The starting design is a 121-residue nanobody with no settled seat on its target: modelling cannot place it reliably on any one patch. That target is a NifU N-terminal domain-containing protein of the NIF system for FeS cluster assembly, from the Microgenomates group. Every structure and every verdict on binding here is computed rather than measured.

Target sequence: MSDLYQEIILNHAGNPRNFGTLTHSTHTLKEANASCGDMVEMQLLIKNGKVQDVKWRGVGCAISTASCSMVSELIKGKPVAFAKKLTEELLLKEMGMNAILPTREKCLLLPLRALQHLP

Starting nanobody: EVQLVESGGGLVQPGGSLRLSCAASGFTYSIDIMAWYRQAPGKGRELVAGILDNGNALYADSVKGRFTISRDNAKNTLYLQMNSLRPEDTAVYYCAAKSSLYDTGLPARHWGQGTLVTVSS

Predicted structure:
Amino acid sequence: MSDLYQEIILNHAGNPRNFGTLTHSTHTLKEANASCGDMVEMQLLIKNGKVQDVKWRGVGCAISTASCSMVSELIKGKPVAFAKKLTEELLLKEMGMNAILPTREKCLLLPLRALQHLP
Amino acid sequence: EVQLVESGGGLVQPGGSLRLSCAASGFTYSIDIMAWYRQAPGKGRELVAGILDNGNALYADSVKGRFTISRDNAKNTLYLQMNSLRPEDTAVYYCAAKSSLYDTGLPARHWGQGTLVTVSS
């Protein structure tokens, strides 16, 4: 078992990046997983086709929290098109994971599902 | 001491309504996330609805259009208006609260004791 993915998950879950509220956000995205008990609100400042700033709040398991934390870092400063094209495969790679158990997949995908609401 | 106290549960017929309340006290910091969870016998606890201090609410698909979550930030009180109740809504309902600033990395930090809702003819 690789200790790297546990270290990445624990770090992001214990020290979530971009956690909080965003003053003057242009977009608010919301998603929930009832069976996992997860919910997220993502607030984005989108200008000139780029995600200039992002904050998020929510409740969730360690995996969903780490996923939201990492996704917020990945999209900050990037084109909106990049944020809309994020895949499970890219996120697994950034977490140092090859795969995820099907029962945990909803936790991982929570922020990606939220980003699908971008116009 | 932090306390969350649920009330408003009871026995109701299918199609009926109930209004749950949760009073939060003892916090020395602001609570920005509150939620209702429920647990039916023999099942895991699931999210019913959540609400942030800015009024943004989220709902489980199974309750959308039937339940309305709301909160009074001045009183730190959470509400759940439950309409068109069905037998599958029978569960113990729990109030949960979290501060984004102080309660990191966990689903909810503070839980109430629960209030039983039974939907049965």

Residues are numbered sequentially along each chain, not by an antibody scheme. Each trial mutates the parent sequence, meaning the best nanobody so far, and is compared with it.

The first trial, Leu106Ser in the binder's CDR3 loop, is predicted to hurt binding. A greasy side chain becomes a small polar one, which may leave less surface to bury, though neither version docks firmly enough to check. The starting design remains the parent sequence.

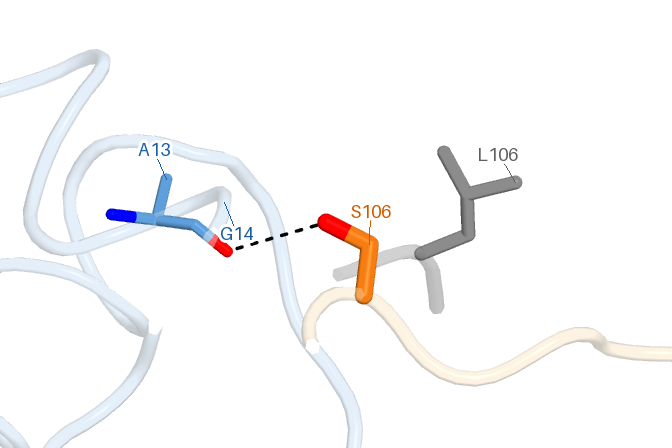
Leu106Ser near target Ala13 and Gly14, with the old binder overlaid on the new pose, the old side chain gray, the new one orange and target residues blue. Dashes in these pictures mark polar contacts in a single prediction; the description keeps to bonds found in a majority of the models.

Carrying Leu58Arg in CDR2, the nanobody is expected to bind more weakly than the parent sequence. Arginine is long, charged and costly to bury, a possible reason that the uncertain pose cannot confirm.

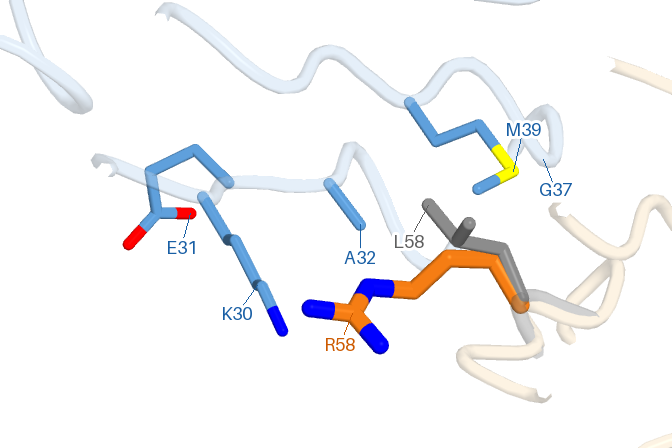
Leu58Arg, overlaid on the new pose, with target Lys30, Glu31, Ala32 and Met39.

Asn56Arg, also in CDR2, disfavors binding in the prediction. A short neutral amide gives way to a long positive side chain, and there are no dependable contacts to explain the result.

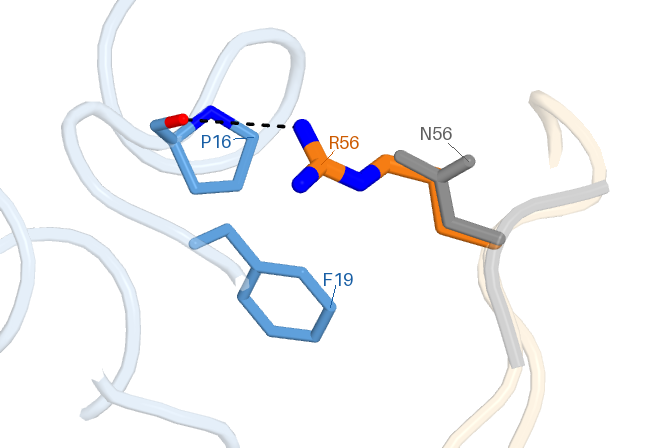
Asn56Arg, overlaid on the new pose, with target Pro16 and Phe19.

Asp53Tyr makes the modelled binder less sticky toward the target. CDR2 loses a negative charge and gains a bulky ring. With the placement still unresolved, either change could be responsible.

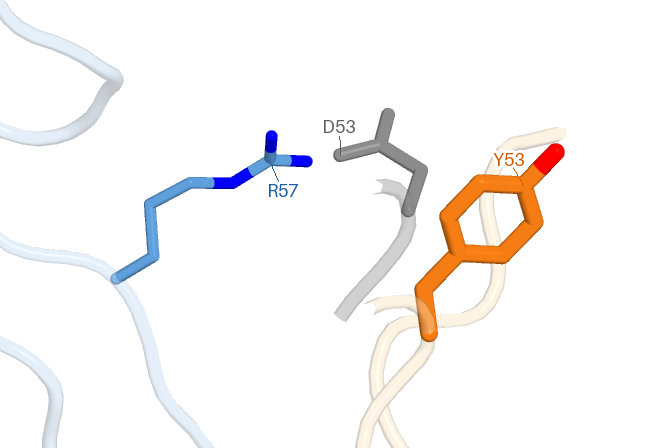
Asp53Tyr beside target Arg57.

The calculation for Lys98Thr suggests poorer binding. Threonine has neither the reach nor the charge of lysine at this CDR3 position, but no specific lost contact can be identified.

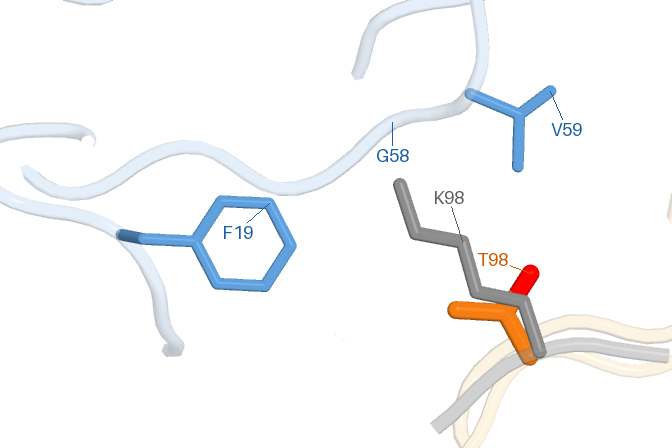
Lys98Thr with target Phe19, Gly58 and Val59.

Ser100Ile is predicted to hurt binding. It puts a branched hydrocarbon in place of a small polar CDR3 side chain, and the added nonpolar surface does not anchor the nanobody.

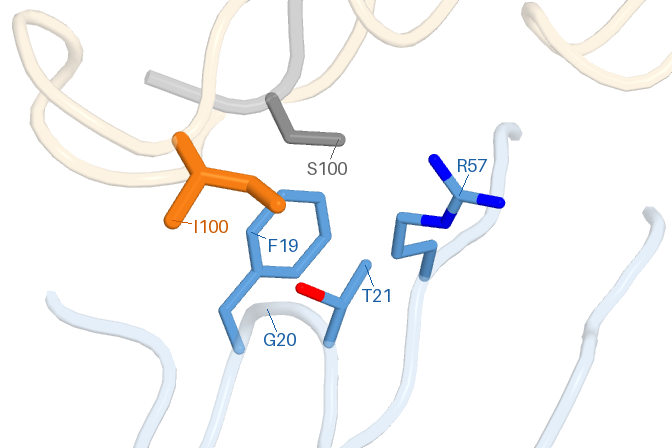
Ser100Ile with target Phe19, Gly20, Thr21 and Arg57.

With Leu58Asp, the design is expected to be a weaker binder than the parent sequence. Both charges have now fared worse than leucine here, which hints at a preference for a nonpolar side chain, although the pose stays in doubt.

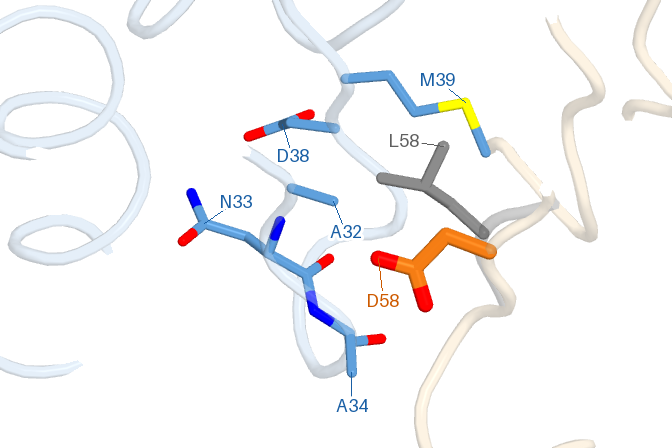
Leu58Asp, overlaid on the new pose, with target Ala32, Ala34, Asp38 and Met39.

Leu52Lys and Asn54Asp, made together in CDR2, disfavor binding in the model. Two neutral residues become charged and the nanobody still finds no clear seat. The cost cannot be assigned to either mutation alone.

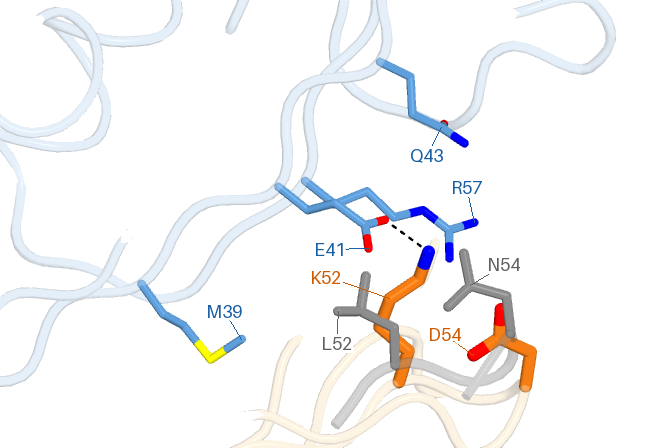
Leu52Lys and Asn54Asp with target Met39, Glu41, Gln43 and Arg57.

Thr104Ser loosens the binder's predicted hold on the target. This CDR3 mutation keeps the hydroxyl and removes only a methyl group. The structures are too uncertain to say why that matters.

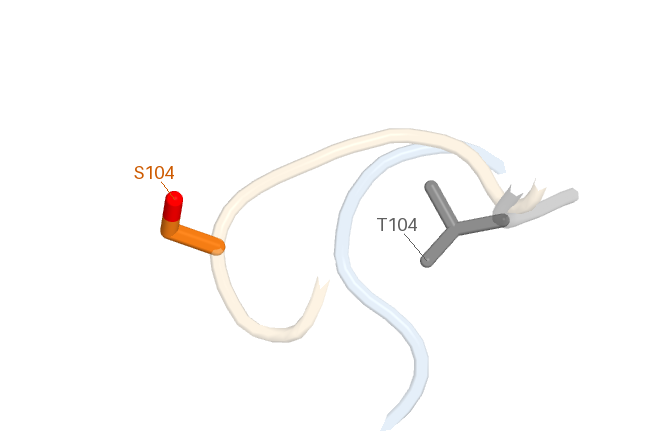
Thr104Ser, overlaid on the new pose, with no target residue close enough to draw.

Modelling Ile33Met in CDR1 suggests poorer binding. Both residues are hydrophobic, so the difference may lie in shape, with methionine longer and more flexible. No reliable contacts are available to support that reading.

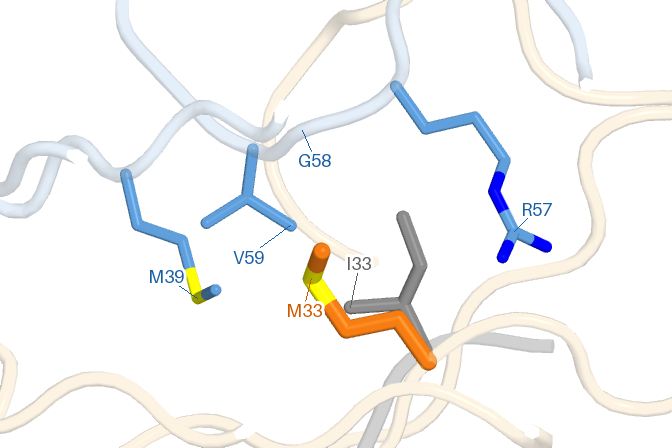
Ile33Met with target Met39, Arg57, Gly58 and Val59.

Leu52Gln is computed to hurt binding. A polar amide replaces a hydrocarbon of similar size, so position 52 may prefer to be nonpolar. The docking remains ambiguous, and the starting design is still the parent sequence.

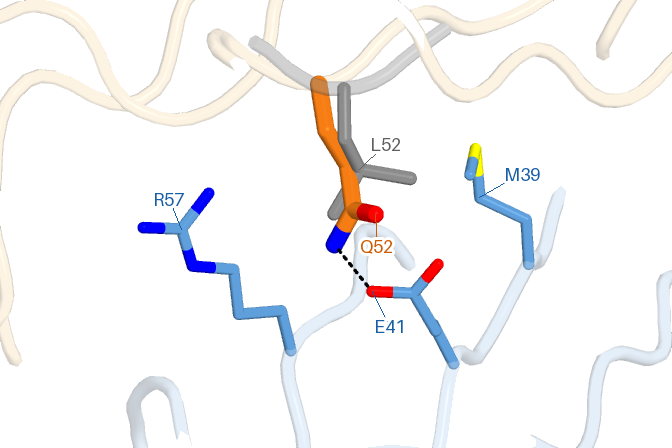
Leu52Gln with target Met39, Glu41 and Arg57.

Carrying Leu58Val, the nanobody is predicted to bind more strongly than the parent sequence, and it now takes a well-defined pose. Val58 rests against Lys30, Ala32 and Met39 on the target's strands, where a methyl group, a methionine and the hydrocarbon stem of a lysine offer a nonpolar surface. Since arginine and aspartate did worse than leucine and valine does better, the site seems to favor something both compact and hydrophobic. Val58 is carried forward.

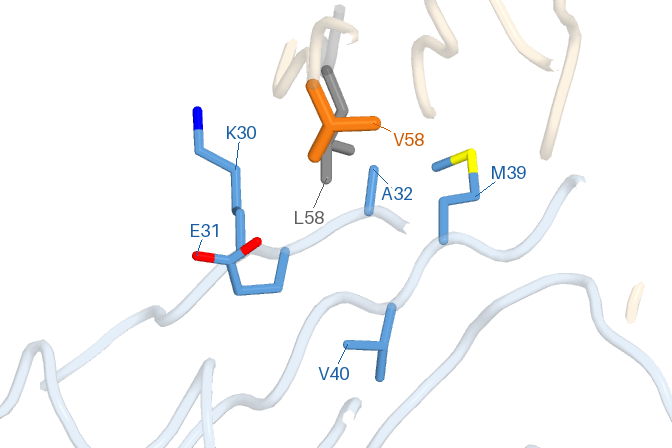
Leu58Val with target Lys30, Glu31, Ala32 and Met39.

Leu52Phe in CDR2 strongly favors binding in the prediction. Leucine touched target Glu41 and Arg57, and phenylalanine keeps both while also reaching Met39 and Val40. A broad, flat ring plausibly covers this stretch of sheet more completely.

Elsewhere, binder Val58 picks up target Glu31, and binder Tyr102 meets target Phe19. Three contacts go: the salt bridge from binder Asp32 to target Arg57, the packing of binder Ile33 against target Val59, and the hydrogen bond from binder Lys98 to the backbone of target Gly58. The new packing apparently outweighs them, and Phe52 joins the parent sequence.

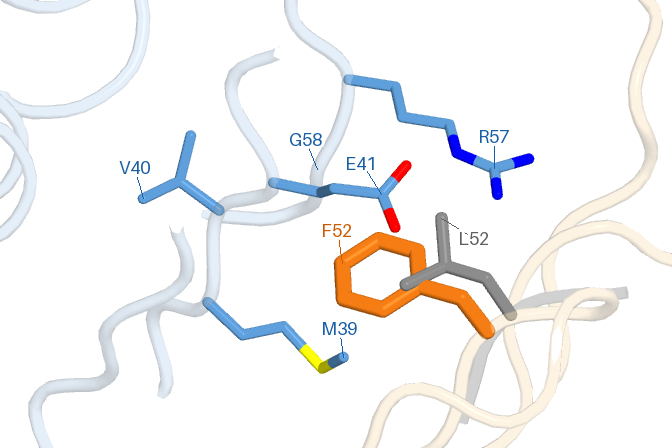
Leu52Phe with target Met39, Val40, Glu41 and Arg57.

Phe52Leu with Ala57Ser makes the modelled binder far less sticky. Leu52 holds on to target Met39, Glu41 and Arg57 but loses Val40. Binder residue 57 hydrogen-bonds to target Lys30 through its backbone, which serine does just as alanine did. The binder's Asp32 salt bridge and Lys98 hydrogen bond return, while Val58 and Tyr102 let go of target Glu31 and Phe19, respectively.

This largely reverses the previous trial, which isolated position 52, so losing the ring is the likely cause, though serine may contribute. Neither mutation is kept.

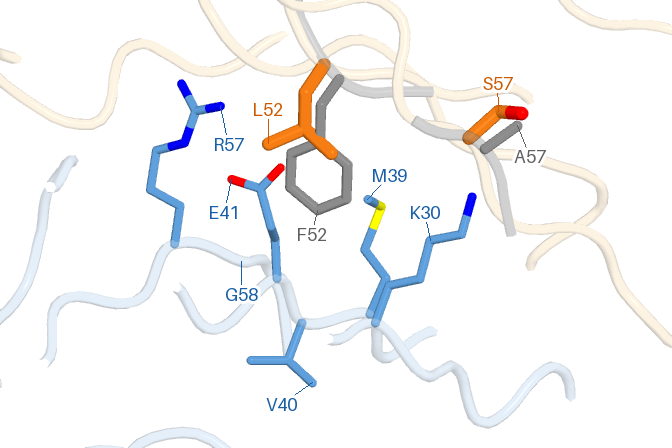
Phe52Leu and Ala57Ser with target Lys30, Met39, Val40, Glu41 and Arg57.

The calculation for Thr104Pro with Pro107Gly, both in CDR3, suggests better binding. Thr104 had no consistent partner, whereas Pro104 lies against Phe19 in a target loop, and proline rings often pair well with aromatic ones. Position 107 makes no lasting contact before or after, though glycine could give CDR3 freedom to rearrange.

Binder Ser100 also meets target Phe19 as binder Tyr102 leaves it. Binder Asp32 regains its salt bridge to target Arg57, and binder Ile33 returns to target Val59. The trial cannot divide the credit between the mutations, and both enter the parent sequence.

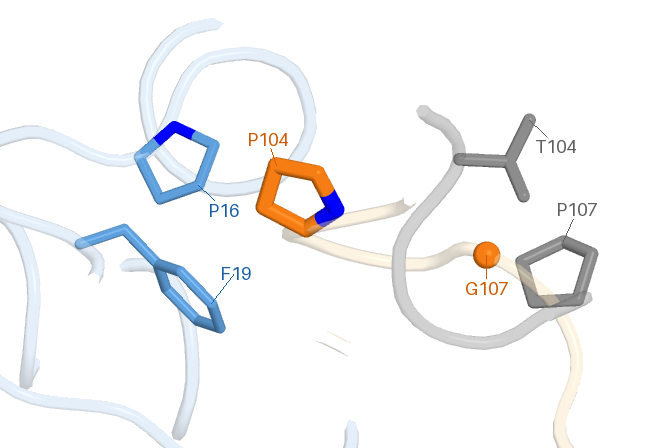
Thr104Pro and Pro107Gly, overlaid on the new pose, with target Pro16 and Phe19.

Phe52Ile is predicted to hurt binding badly. Isoleucine touches only target Met39 and Glu41, giving up Val40 and Arg57. Binder Ile33, Val58 and Leu101 also lose target Val59, Glu31 and Gly20, respectively. Binder Leu106 gains a backbone-to-backbone hydrogen bond with target Gly60 and a contact with Thr65, but these evidently do not compensate. As with leucine, being hydrophobic seems insufficient without the ring's breadth. Phe52 stays.

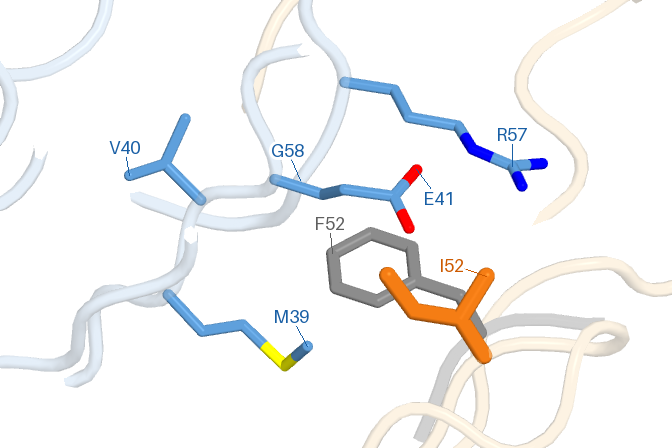
Phe52Ile with target Met39, Val40, Glu41 and Arg57.

With Ser100Leu, the nanobody is expected to bind more weakly than the parent sequence. Leucine keeps the contact with target Phe19 and adds Arg57, and binder Leu106 reaches target Cys61. However, binder Val58 loses target Glu31, and binder Leu101 loses target Gly20. Isoleucine also did worse than serine here, so a bulky hydrophobic side chain may disturb how the loop sits. Ser100 is retained.

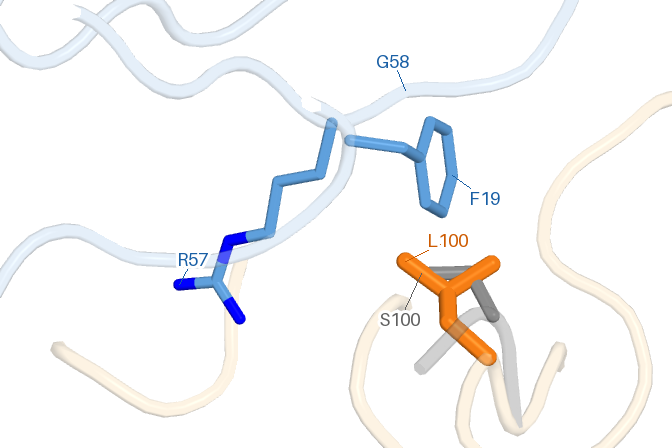
Ser100Leu with target Phe19, Arg57 and Gly58.

The best design of the series carries Leu52Phe, Leu58Val, Thr104Pro and Pro107Gly. It is predicted to bind far better than the starting nanobody, with a confidently modelled interface.

Final nanobody: EVQLVESGGGLVQPGGSLRLSCAASGFTYSIDIMAWYRQAPGKGRELVAGIFDNGNAVYADSVKGRFTISRDNAKNTLYLQMNSLRPEDTAVYYCAAKSSLYDPGLGARHWGQGTLVTVSS

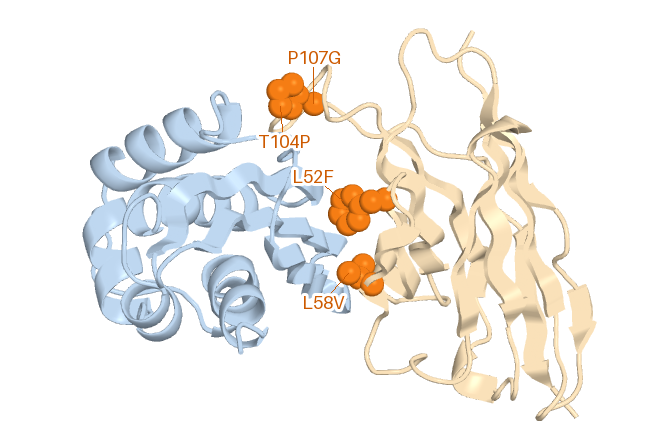
The whole final complex, with the target pale blue, the binder pale orange and side chains that differ from the start as orange spheres.

For this target, the predictions favor a binder that covers the exposed strands with well-fitted nonpolar side chains. The clearest preference is an aromatic ring at binder position 52, spanning target Met39, Val40, Glu41 and Arg57, together with a compact valine at 58 against target Lys30, Glu31, Ala32 and Met39. Polar contacts surround that core in the model: binder Asp32 and Asp53 form salt bridges with target Arg57, and binder Asn54 and Asn56 hydrogen-bond to target Glu41. The binder's framework joins in, with Tyr37 and Leu47 hydrogen-bonding to the target backbone at Gly37 and Ala34.

In CDR3, the predictions favor Pro104 and Gly107 as a pair, with the proline and a small Ser100 beside target Phe19. Binder Leu106 lies against the target's helical Ala13 and Ala62, while binder Lys98 and CDR1's Ile33 cover target Val59. The changes to avoid, by these predictions, are a charge at 58, an aliphatic or polar residue in place of the ring at 52, hydrophobic bulk at 100, and large replacements for the short polar side chains at 53 and 56.